# Side-chain replacements in a minibinder against an Aliarcobacter Mg chelatase-related protein

The target is a Mg chelatase-related protein C-terminal domain-containing protein from Aliarcobacter, or possibly one domain of it: MVSNIKKYCLLDSETSDILEKARVNYSLSFRSINKILKVARTIADINENEFITKGDLLKSLNFRKR

The starting design is an 86-residue minibinder: SDDEWEVDFDEDGDIRFKAPKGYSEETQNKIHDLFELMAFVPGSGKSKEEKRELIKEYAKKLIELVKNRDPKAVRKLLREFISKFQ

Structure prediction before any mutation:
Amino acid sequence: MVSNIKKYCLLDSETSDILEKARVNYSLSFRSINKILKVARTIADINENEFITKGDLLKSLNFRKR
Amino acid sequence: SDDEWEVDFDEDGDIRFKAPKGYSEETQNKIHDLFELMAFVPGSGKSKEEKRELIKEYAKKLIELVKNRDPKAVRKLLREFISKFQ
């Protein structure tokens, strides 16, 4: 089965821009980006969001900074 | 459904878990994603061992809640876990 990972990567343009800025600013590897998105998807589920929102992504990124 | 999950940590601090037989791949992946979130939360103010013990404790509770199809309780428990590190 084609993985559901591609659905995790479907972000609106604002949220995608935030992730790209974070990637550049923190020099994030592909592996780190995938982990941040996976965790953001789990946070979106906790918040009952069908799609990863800006807030879900920012929460995941905030966990990663430490 | 009476089987026990194994949850542990390797020397690098990465979570390792093993699902008992009888769980669907979907259920296993859901539980794994919750464990990954707990491991991802920074351990601010707690030792590595304290965080590991909290993860093991909450993992047992989360497994039961997922088995009982209680997503509200899962969300509440995860919020509680996260609050321990703020």
């Amino acid at each position: 089965m084609v993985s559901n990972i591609k659905k995790y990567c479907l972000l609106d343009s604002e949220t995608s821009d935030i992730l790209e800025k974070a990637r550049v600013n923190y020099s994030l590897s592909f592996r780190s980006i995938n982990k941040i998105l996976k965790v953001a998807r789990t946070i979106a589920d906790i918040n009952e969001n069908e799609f990863i929102t800006k807030g879900d992504l920012l929460k995941s990124l905030n966990f990663r900074k430490r | 459904s009476d089987d026990e999950w194994e949850v542990d940590f390797d020397e690098d601090g990465d979570i390792r878990f093993k699902a008992p037989k009888g769980y669907s791949e979907e259920t296993q992946n859901k539980i794994h994603d919750l464990f990954e979130l707990m491991a991802f939360v920074p351990g601010s103010g707690k030792s590595k061992e304290e965080k590991r013990e909290l993860i093991k404790e909450y993992a047992k509770k989360l497994i039961e809640l997922v088995k009982n199809r209680d997503p509200k309780a899962v969300r509440k428990l995860l919020r509680e876990f996260i609050s321990k590190f703020q």

The site is mostly helical, with nonpolar side chains among charged ones. On the binder's first helix, Leu37 rests against target Thr42 and Ile43, while Phe40 meets target Lys35, Ile36, Val39, Phe63 and Arg64. Binder Val41 and Pro42 also touch target Phe63. From the binder's third helix, Arg75 reaches target Ile46 and Glu48, Leu78 meets target Ile46, and Ile82 meets target Phe63.

All structures and binding changes described here are computed predictions, not laboratory observations.

1. Problem: Binder Arg75 lies against target Ile46 and forms a salt bridge with target Glu48. Is the R75Y variant a weaker or stronger partner for the target? Solution: Much weaker, by prediction, so the starting design remains the current lead. The candidate cannot be placed reliably on the target, leaving its contacts unknown. Tyrosine has no positive charge to offer Glu48, which may be part of the cost.

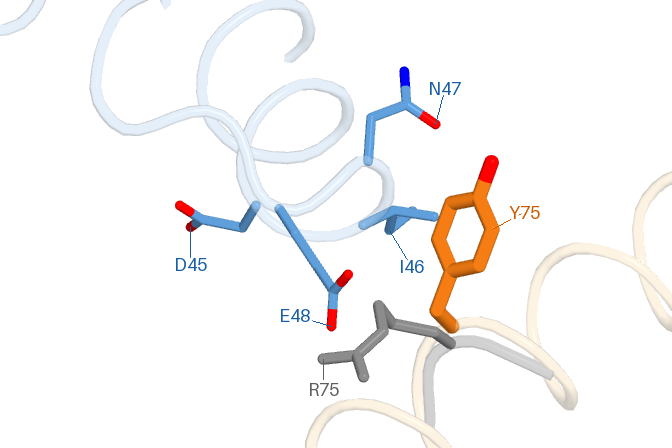
R75Y laid onto the earlier pose, with the old side chain gray, the new one orange, and target Asp45, Ile46, Asn47 and Glu48 blue. In every panel, a dashed line is a polar contact in that particular model; the description keeps to bonds found in a majority of the models.

2. Problem: Binder Phe85, on the third helix, makes no lasting contact with the target. Predict the direction in which F85Y shifts affinity. Solution: Upward; computed affinity rises, and this candidate becomes the current lead. Tyr85 adds a hydroxyl to the ring but finds no steady partner on the target either, so the contacts do not explain the gain.

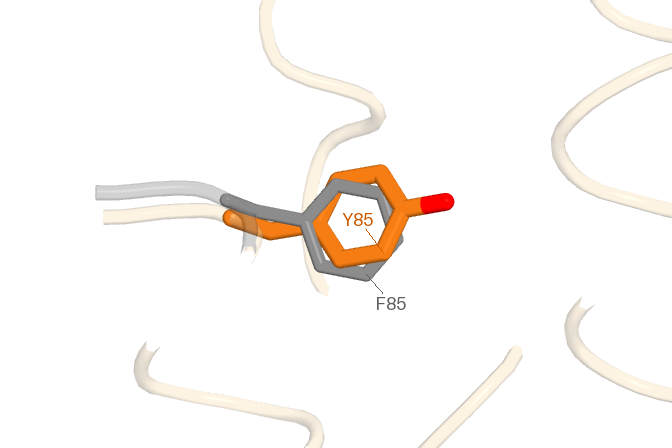
F85Y, with no target residue close enough to draw.

3. Problem: Binder Arg75 still touches target Ile46 and pairs with target Glu48. Does the binder bind better with R75H? Solution: No, it is predicted to bind worse. His75 keeps the Ile46 contact but loses Glu48, and target Lys35 trades its salt bridge with binder Asp14 for one with binder Glu36. Histidine is shorter and mostly neutral, so this result, like the tyrosine one, suggests a need for a long, positive side chain.

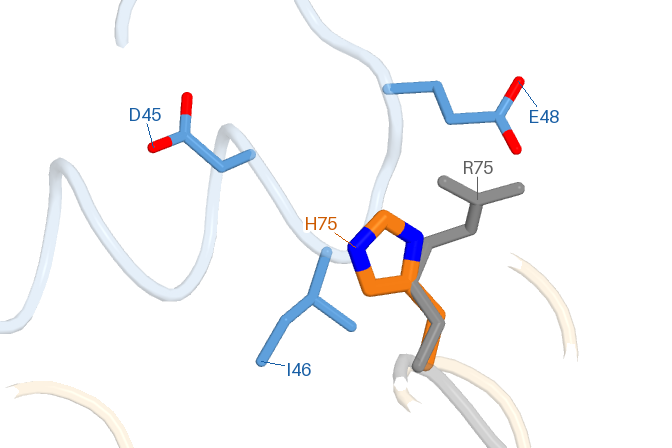
R75H beside target Asp45, Ile46 and Glu48.

4. Problem: Binder Leu78, on the third helix, sits against target Ile46. Classify the effect of L78K on binding as increased, decreased or unchanged. Solution: Predicted binding is sharply decreased, and Leu78 stays. No dependable arrangement of the complex emerges. A likely reason is that a charged group gives up water without compensation when pressed against an isoleucine.

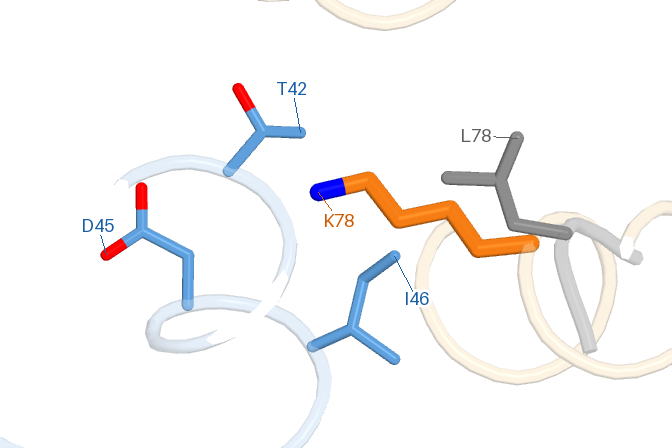
L78K laid onto the earlier pose, near target Thr42, Asp45 and Ile46.

5. Problem: Return to binder Arg75 and its contacts with target Ile46 and Glu48. Is the R75P variant a weaker or stronger partner? Solution: Far weaker, the calculation suggests, and the replacement is dropped. How this candidate would sit on the target is uncertain. Proline cannot form the salt bridge and, lacking a backbone amide hydrogen, may also disturb the third helix.

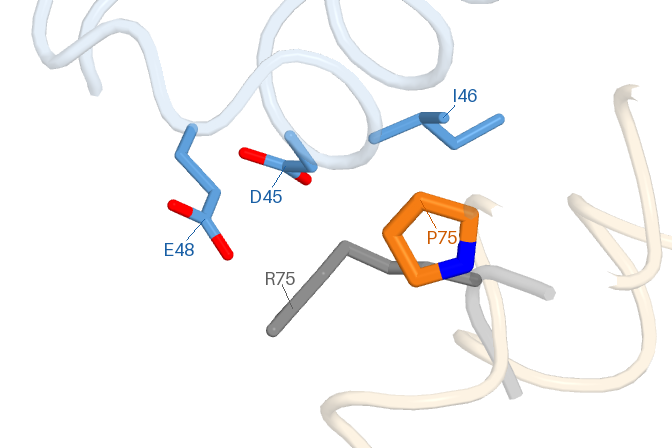
R75P with target Asp45, Ile46 and Glu48.

6. Problem: Binder Pro42, on the first helix, touches target Phe63. Which way does P42D shift affinity? Solution: Downward; affinity is expected to drop, so Pro42 stays. Asp42 only grazes target Phe63, Arg64 and Arg66. Elsewhere, binder Arg75 loses its packing against target Glu48, and binder Arg79 loses its contacts with target Ile46. The two nearby target arginines might seem to invite an acid, but no salt bridge forms, and aspartate probably suits the aromatic ring less well than proline does.

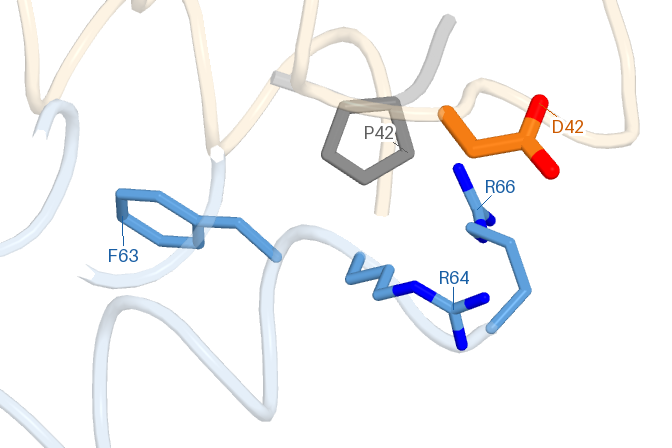
P42D near target Phe63, Arg64 and Arg66.

7. Problem: In the current lead, binder Leu37 contacts target Thr42, Ile43 and Phe63. Does L37V improve binding? Solution: No, modelled binding is worse, and leucine is kept. Val37 retains Thr42 and picks up target Val39, but no longer reaches Ile43 or Phe63. Nonpolar character alone seems insufficient: valine is one carbon shorter, and its branching next to the backbone is less favorable in a helix.

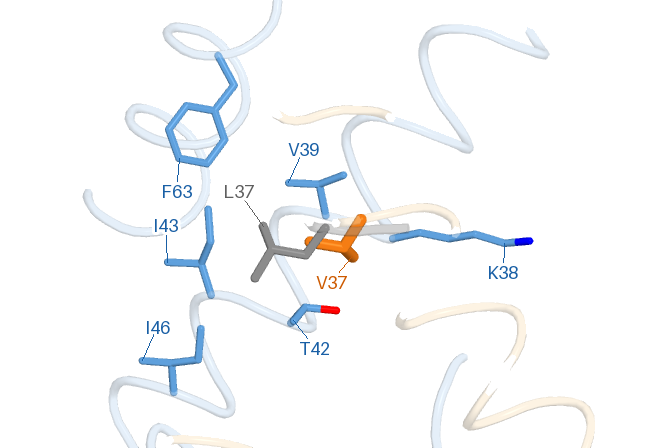
L37V among target Lys38, Val39, Thr42, Ile43, Ile46 and Phe63.

8. Problem: Binder Arg79, on the third helix, lies against target Ile46 and hydrogen-bonds to its backbone. Is binding increased, decreased or unchanged by R79A? Solution: Decreased, in the prediction, so Arg79 remains. Ala79 has no persistent contact with the target. A methyl group can neither reach as far nor donate a hydrogen bond, which plausibly accounts for the loss.

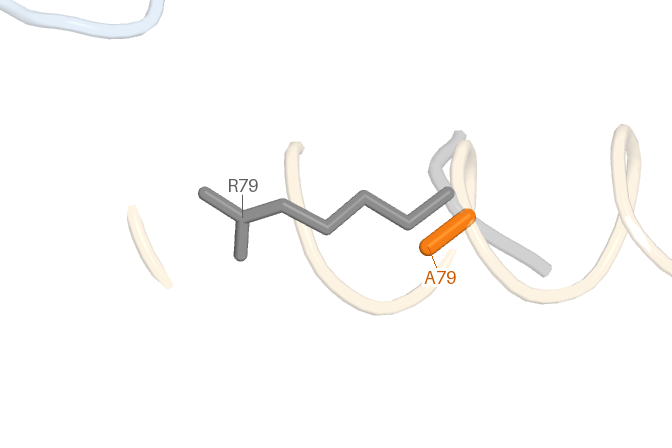
R79A, with the old binder laid onto the new pose and no target residue near enough to draw.

9. Problem: Binder Glu25, on the first helix, has no steady partner on the target. Is the E25K variant weaker or stronger? Solution: Apparently neither; computed binding is about the same, and the current lead keeps Glu25. Lys25 does not engage the target either, which may be why reversing the charge matters so little.

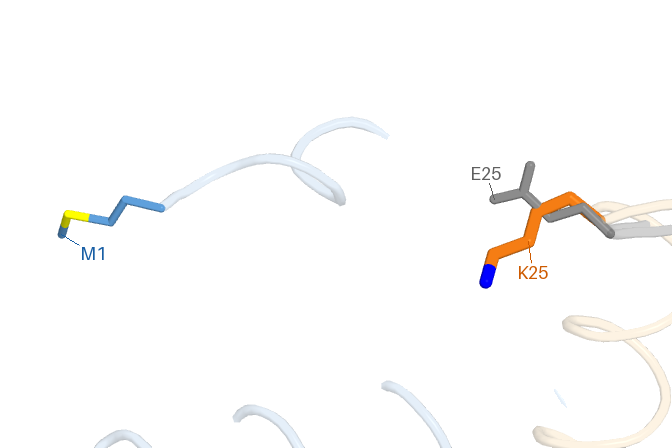
E25K with target Met1.

10. Problem: Binder Val41, on the first helix, leans on target Phe63. Predict the direction in which V41A moves affinity. Solution: Downward; modelled affinity falls, and valine stays. Ala41 still touches Phe63, but presumably covers less of the ring. Binder Arg79 gains a salt bridge with target Glu48, and target Lys35 switches from binder Asp14 to Glu36, so new charge pairs do not guarantee a better candidate.

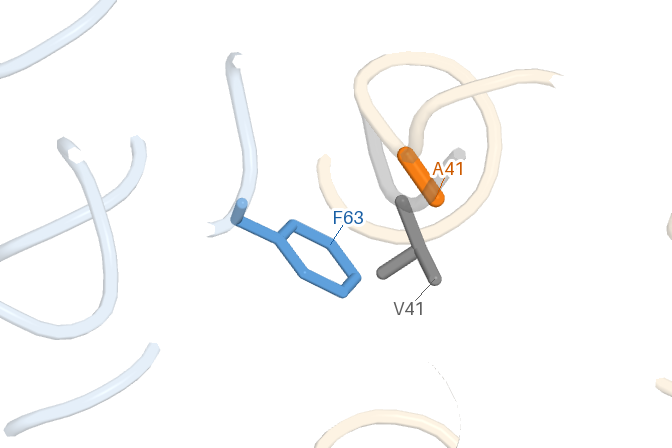
V41A beside target Phe63.

11. Problem: Binder Asn29, on the first helix, holds no stable contact with the target. Does the binder bind better with N29V? Solution: No, it is expected to bind worse, and the candidate is set aside. Val29 forms no stable contact either, so the interface offers no clear explanation.

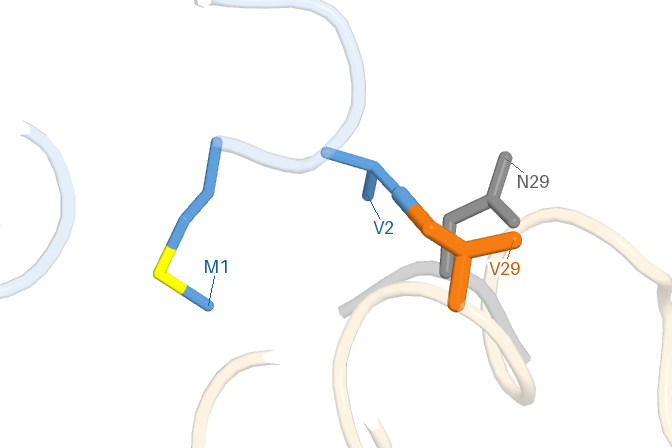
N29V with target Met1 and Val2.

12. Problem: Binder Asp14, on the second strand, forms salt bridges with target Arg31 and Lys35. Classify the effect of D14V on binding. Solution: Computed binding is decreased, so Asp14 is retained. Val14 loses hold of both residues. Binder Glu36 takes up target Lys35, but no new partner appears for Arg31, suggesting that this basic patch is better served with an acid at binder position 14.

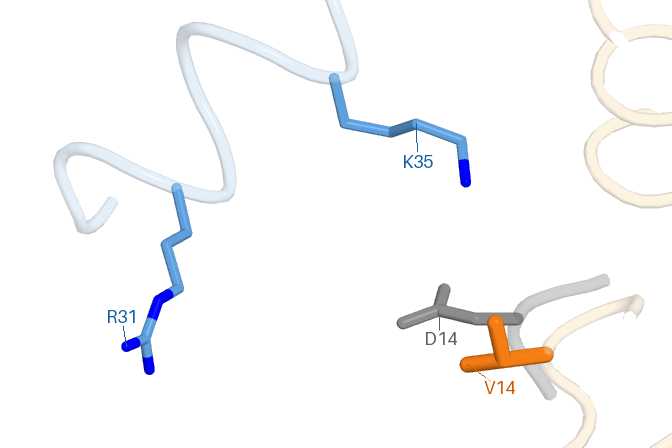
D14V near target Arg31 and Lys35.

13. Problem: Consider binder Asn29 again, still without a regular target contact. Is the N29L variant a weaker or stronger partner? Solution: Weaker, as modelled, and asparagine stays. Leu29 likewise fails to settle against the target. Both nonpolar replacements lose ground, so a polar residue may be preferred here, although the contacts do not show why.

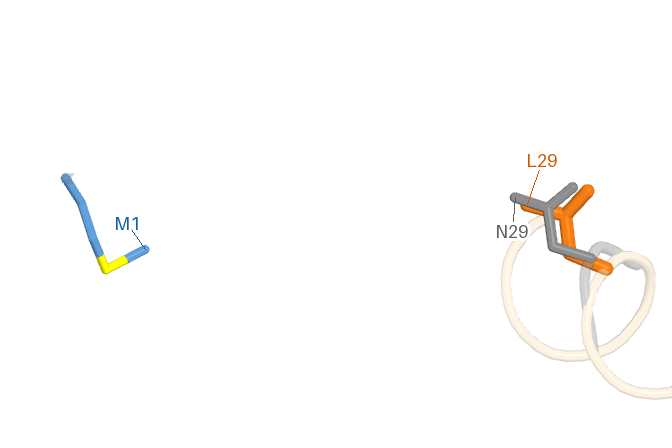
N29L with target Met1.

14. Problem: Binder Leu78 rests against target Ile46. In which direction does L78M shift affinity? Solution: Upward; predicted affinity rises greatly, and F85Y/L78M becomes the current lead. Met78 keeps the Ile46 contact, and binder Leu34 now joins it there. Methionine is flexible like lysine but uncharged, so it may let nonpolar side chains fit more closely around Ile46. Target Lys35 also moves from binder Asp14 to Glu36, but losing candidates show that exchange too, making it an unlikely explanation.

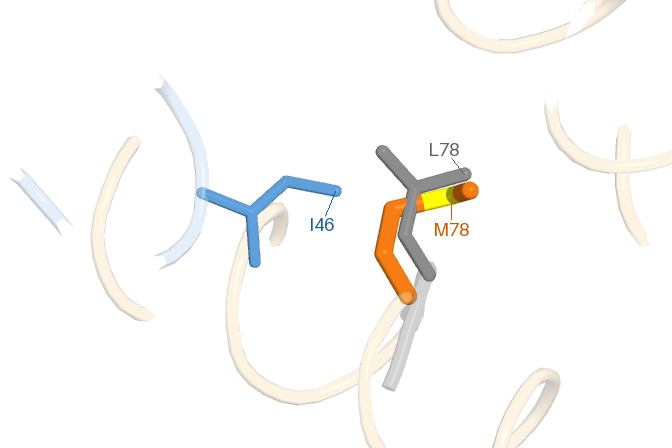
L78M beside target Ile46.

15. Problem: With Met78 in place, binder Val41 still touches target Phe63. Does V41A improve binding in this setting? Solution: No, predicted binding is again worse, and Val41 is kept. Ala41 stays in contact with Phe63, while binder Gln86 loses it and binder Ile82 gains target Ile46 and Lys59. The same outcome in two backgrounds supports the idea that valine's extra bulk is useful against the ring.

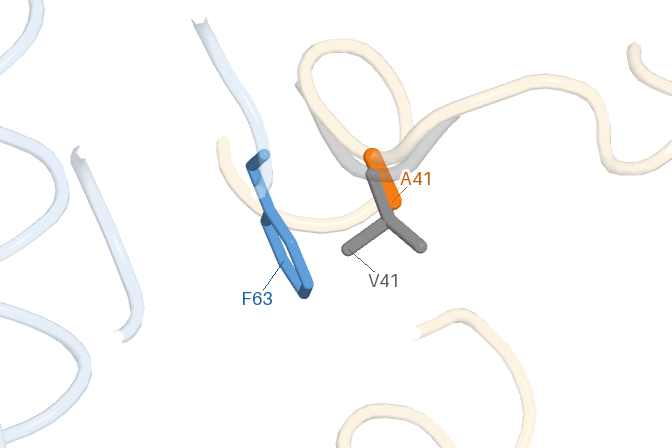
V41A in the Met78 background, beside target Phe63.

16. Problem: Binder Lys60, on the second helix, makes no sustained contact with the target. Classify the effect of K60P on binding as increased, decreased or unchanged. Solution: Increased, by prediction, and the replacement is carried forward. Pro60 has no sustained target contact either. Elsewhere, binder Ser44 gains hydrogen bonding to the backbone of target Arg66, and binder Asp14 regains target Lys35. Binder Leu34 and Pro42 lose their contacts with target Ile46 and Phe63, respectively. Proline restricts the backbone and may adjust how the binder presents its interface, but any such effect is indirect.

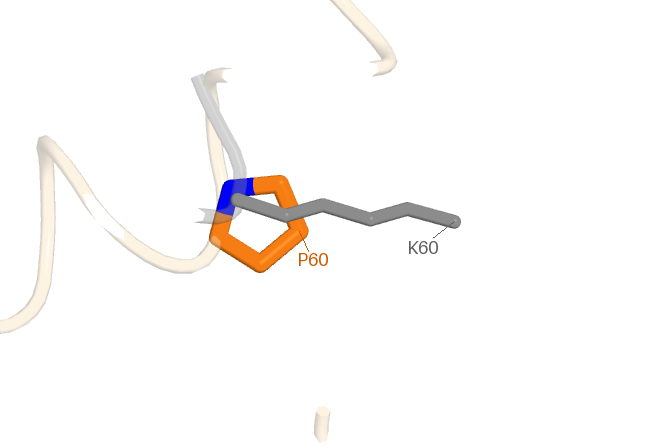
K60P, with no target residue close enough to show.

The best design overall is K60P/L78M/F85Y, which has a confidently modelled interface and is predicted to bind far better than the start: SDDEWEVDFDEDGDIRFKAPKGYSEETQNKIHDLFELMAFVPGSGKSKEEKRELIKEYAPKLIELVKNRDPKAVRKLMREFISKYQ

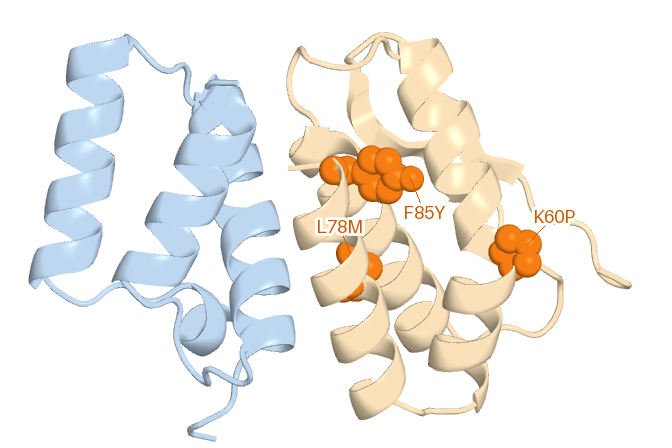
The whole final complex, with the target pale blue, the binder pale orange and the K60P/L78M/F85Y side chains as orange spheres.

For this target, the predictions favor a nonpolar center with enough side-chain bulk. Binder Leu37 spans target Thr42, Ile43 and Phe63, while binder Phe40, Val41, Ile82 and Gln86 also gather around Phe63. Against target Ile46, binder position 78 does best with methionine among the residues tried.

Around that center, they favor complementary charges: binder Arg75 for target Glu48, and binder Asp14 for target Arg31 and Lys35. Binder Asp33 and Glu36 pair with target Lys38 and Lys35, and binder loop residues Asp12 and Ser44 hydrogen-bond to target Arg31 and Arg66, though none of these four is tested by replacement. Binder Asn29, Pro60, Arg79 and Tyr85 are also preferred over the alternatives tried, despite lacking steady target contacts in the final complex.

The predictions argue against shrinking binder Leu37 or Val41, putting aspartate at position 42 or lysine at 78, making position 29 nonpolar, or giving up the charged side chains at 14, 75 and 79.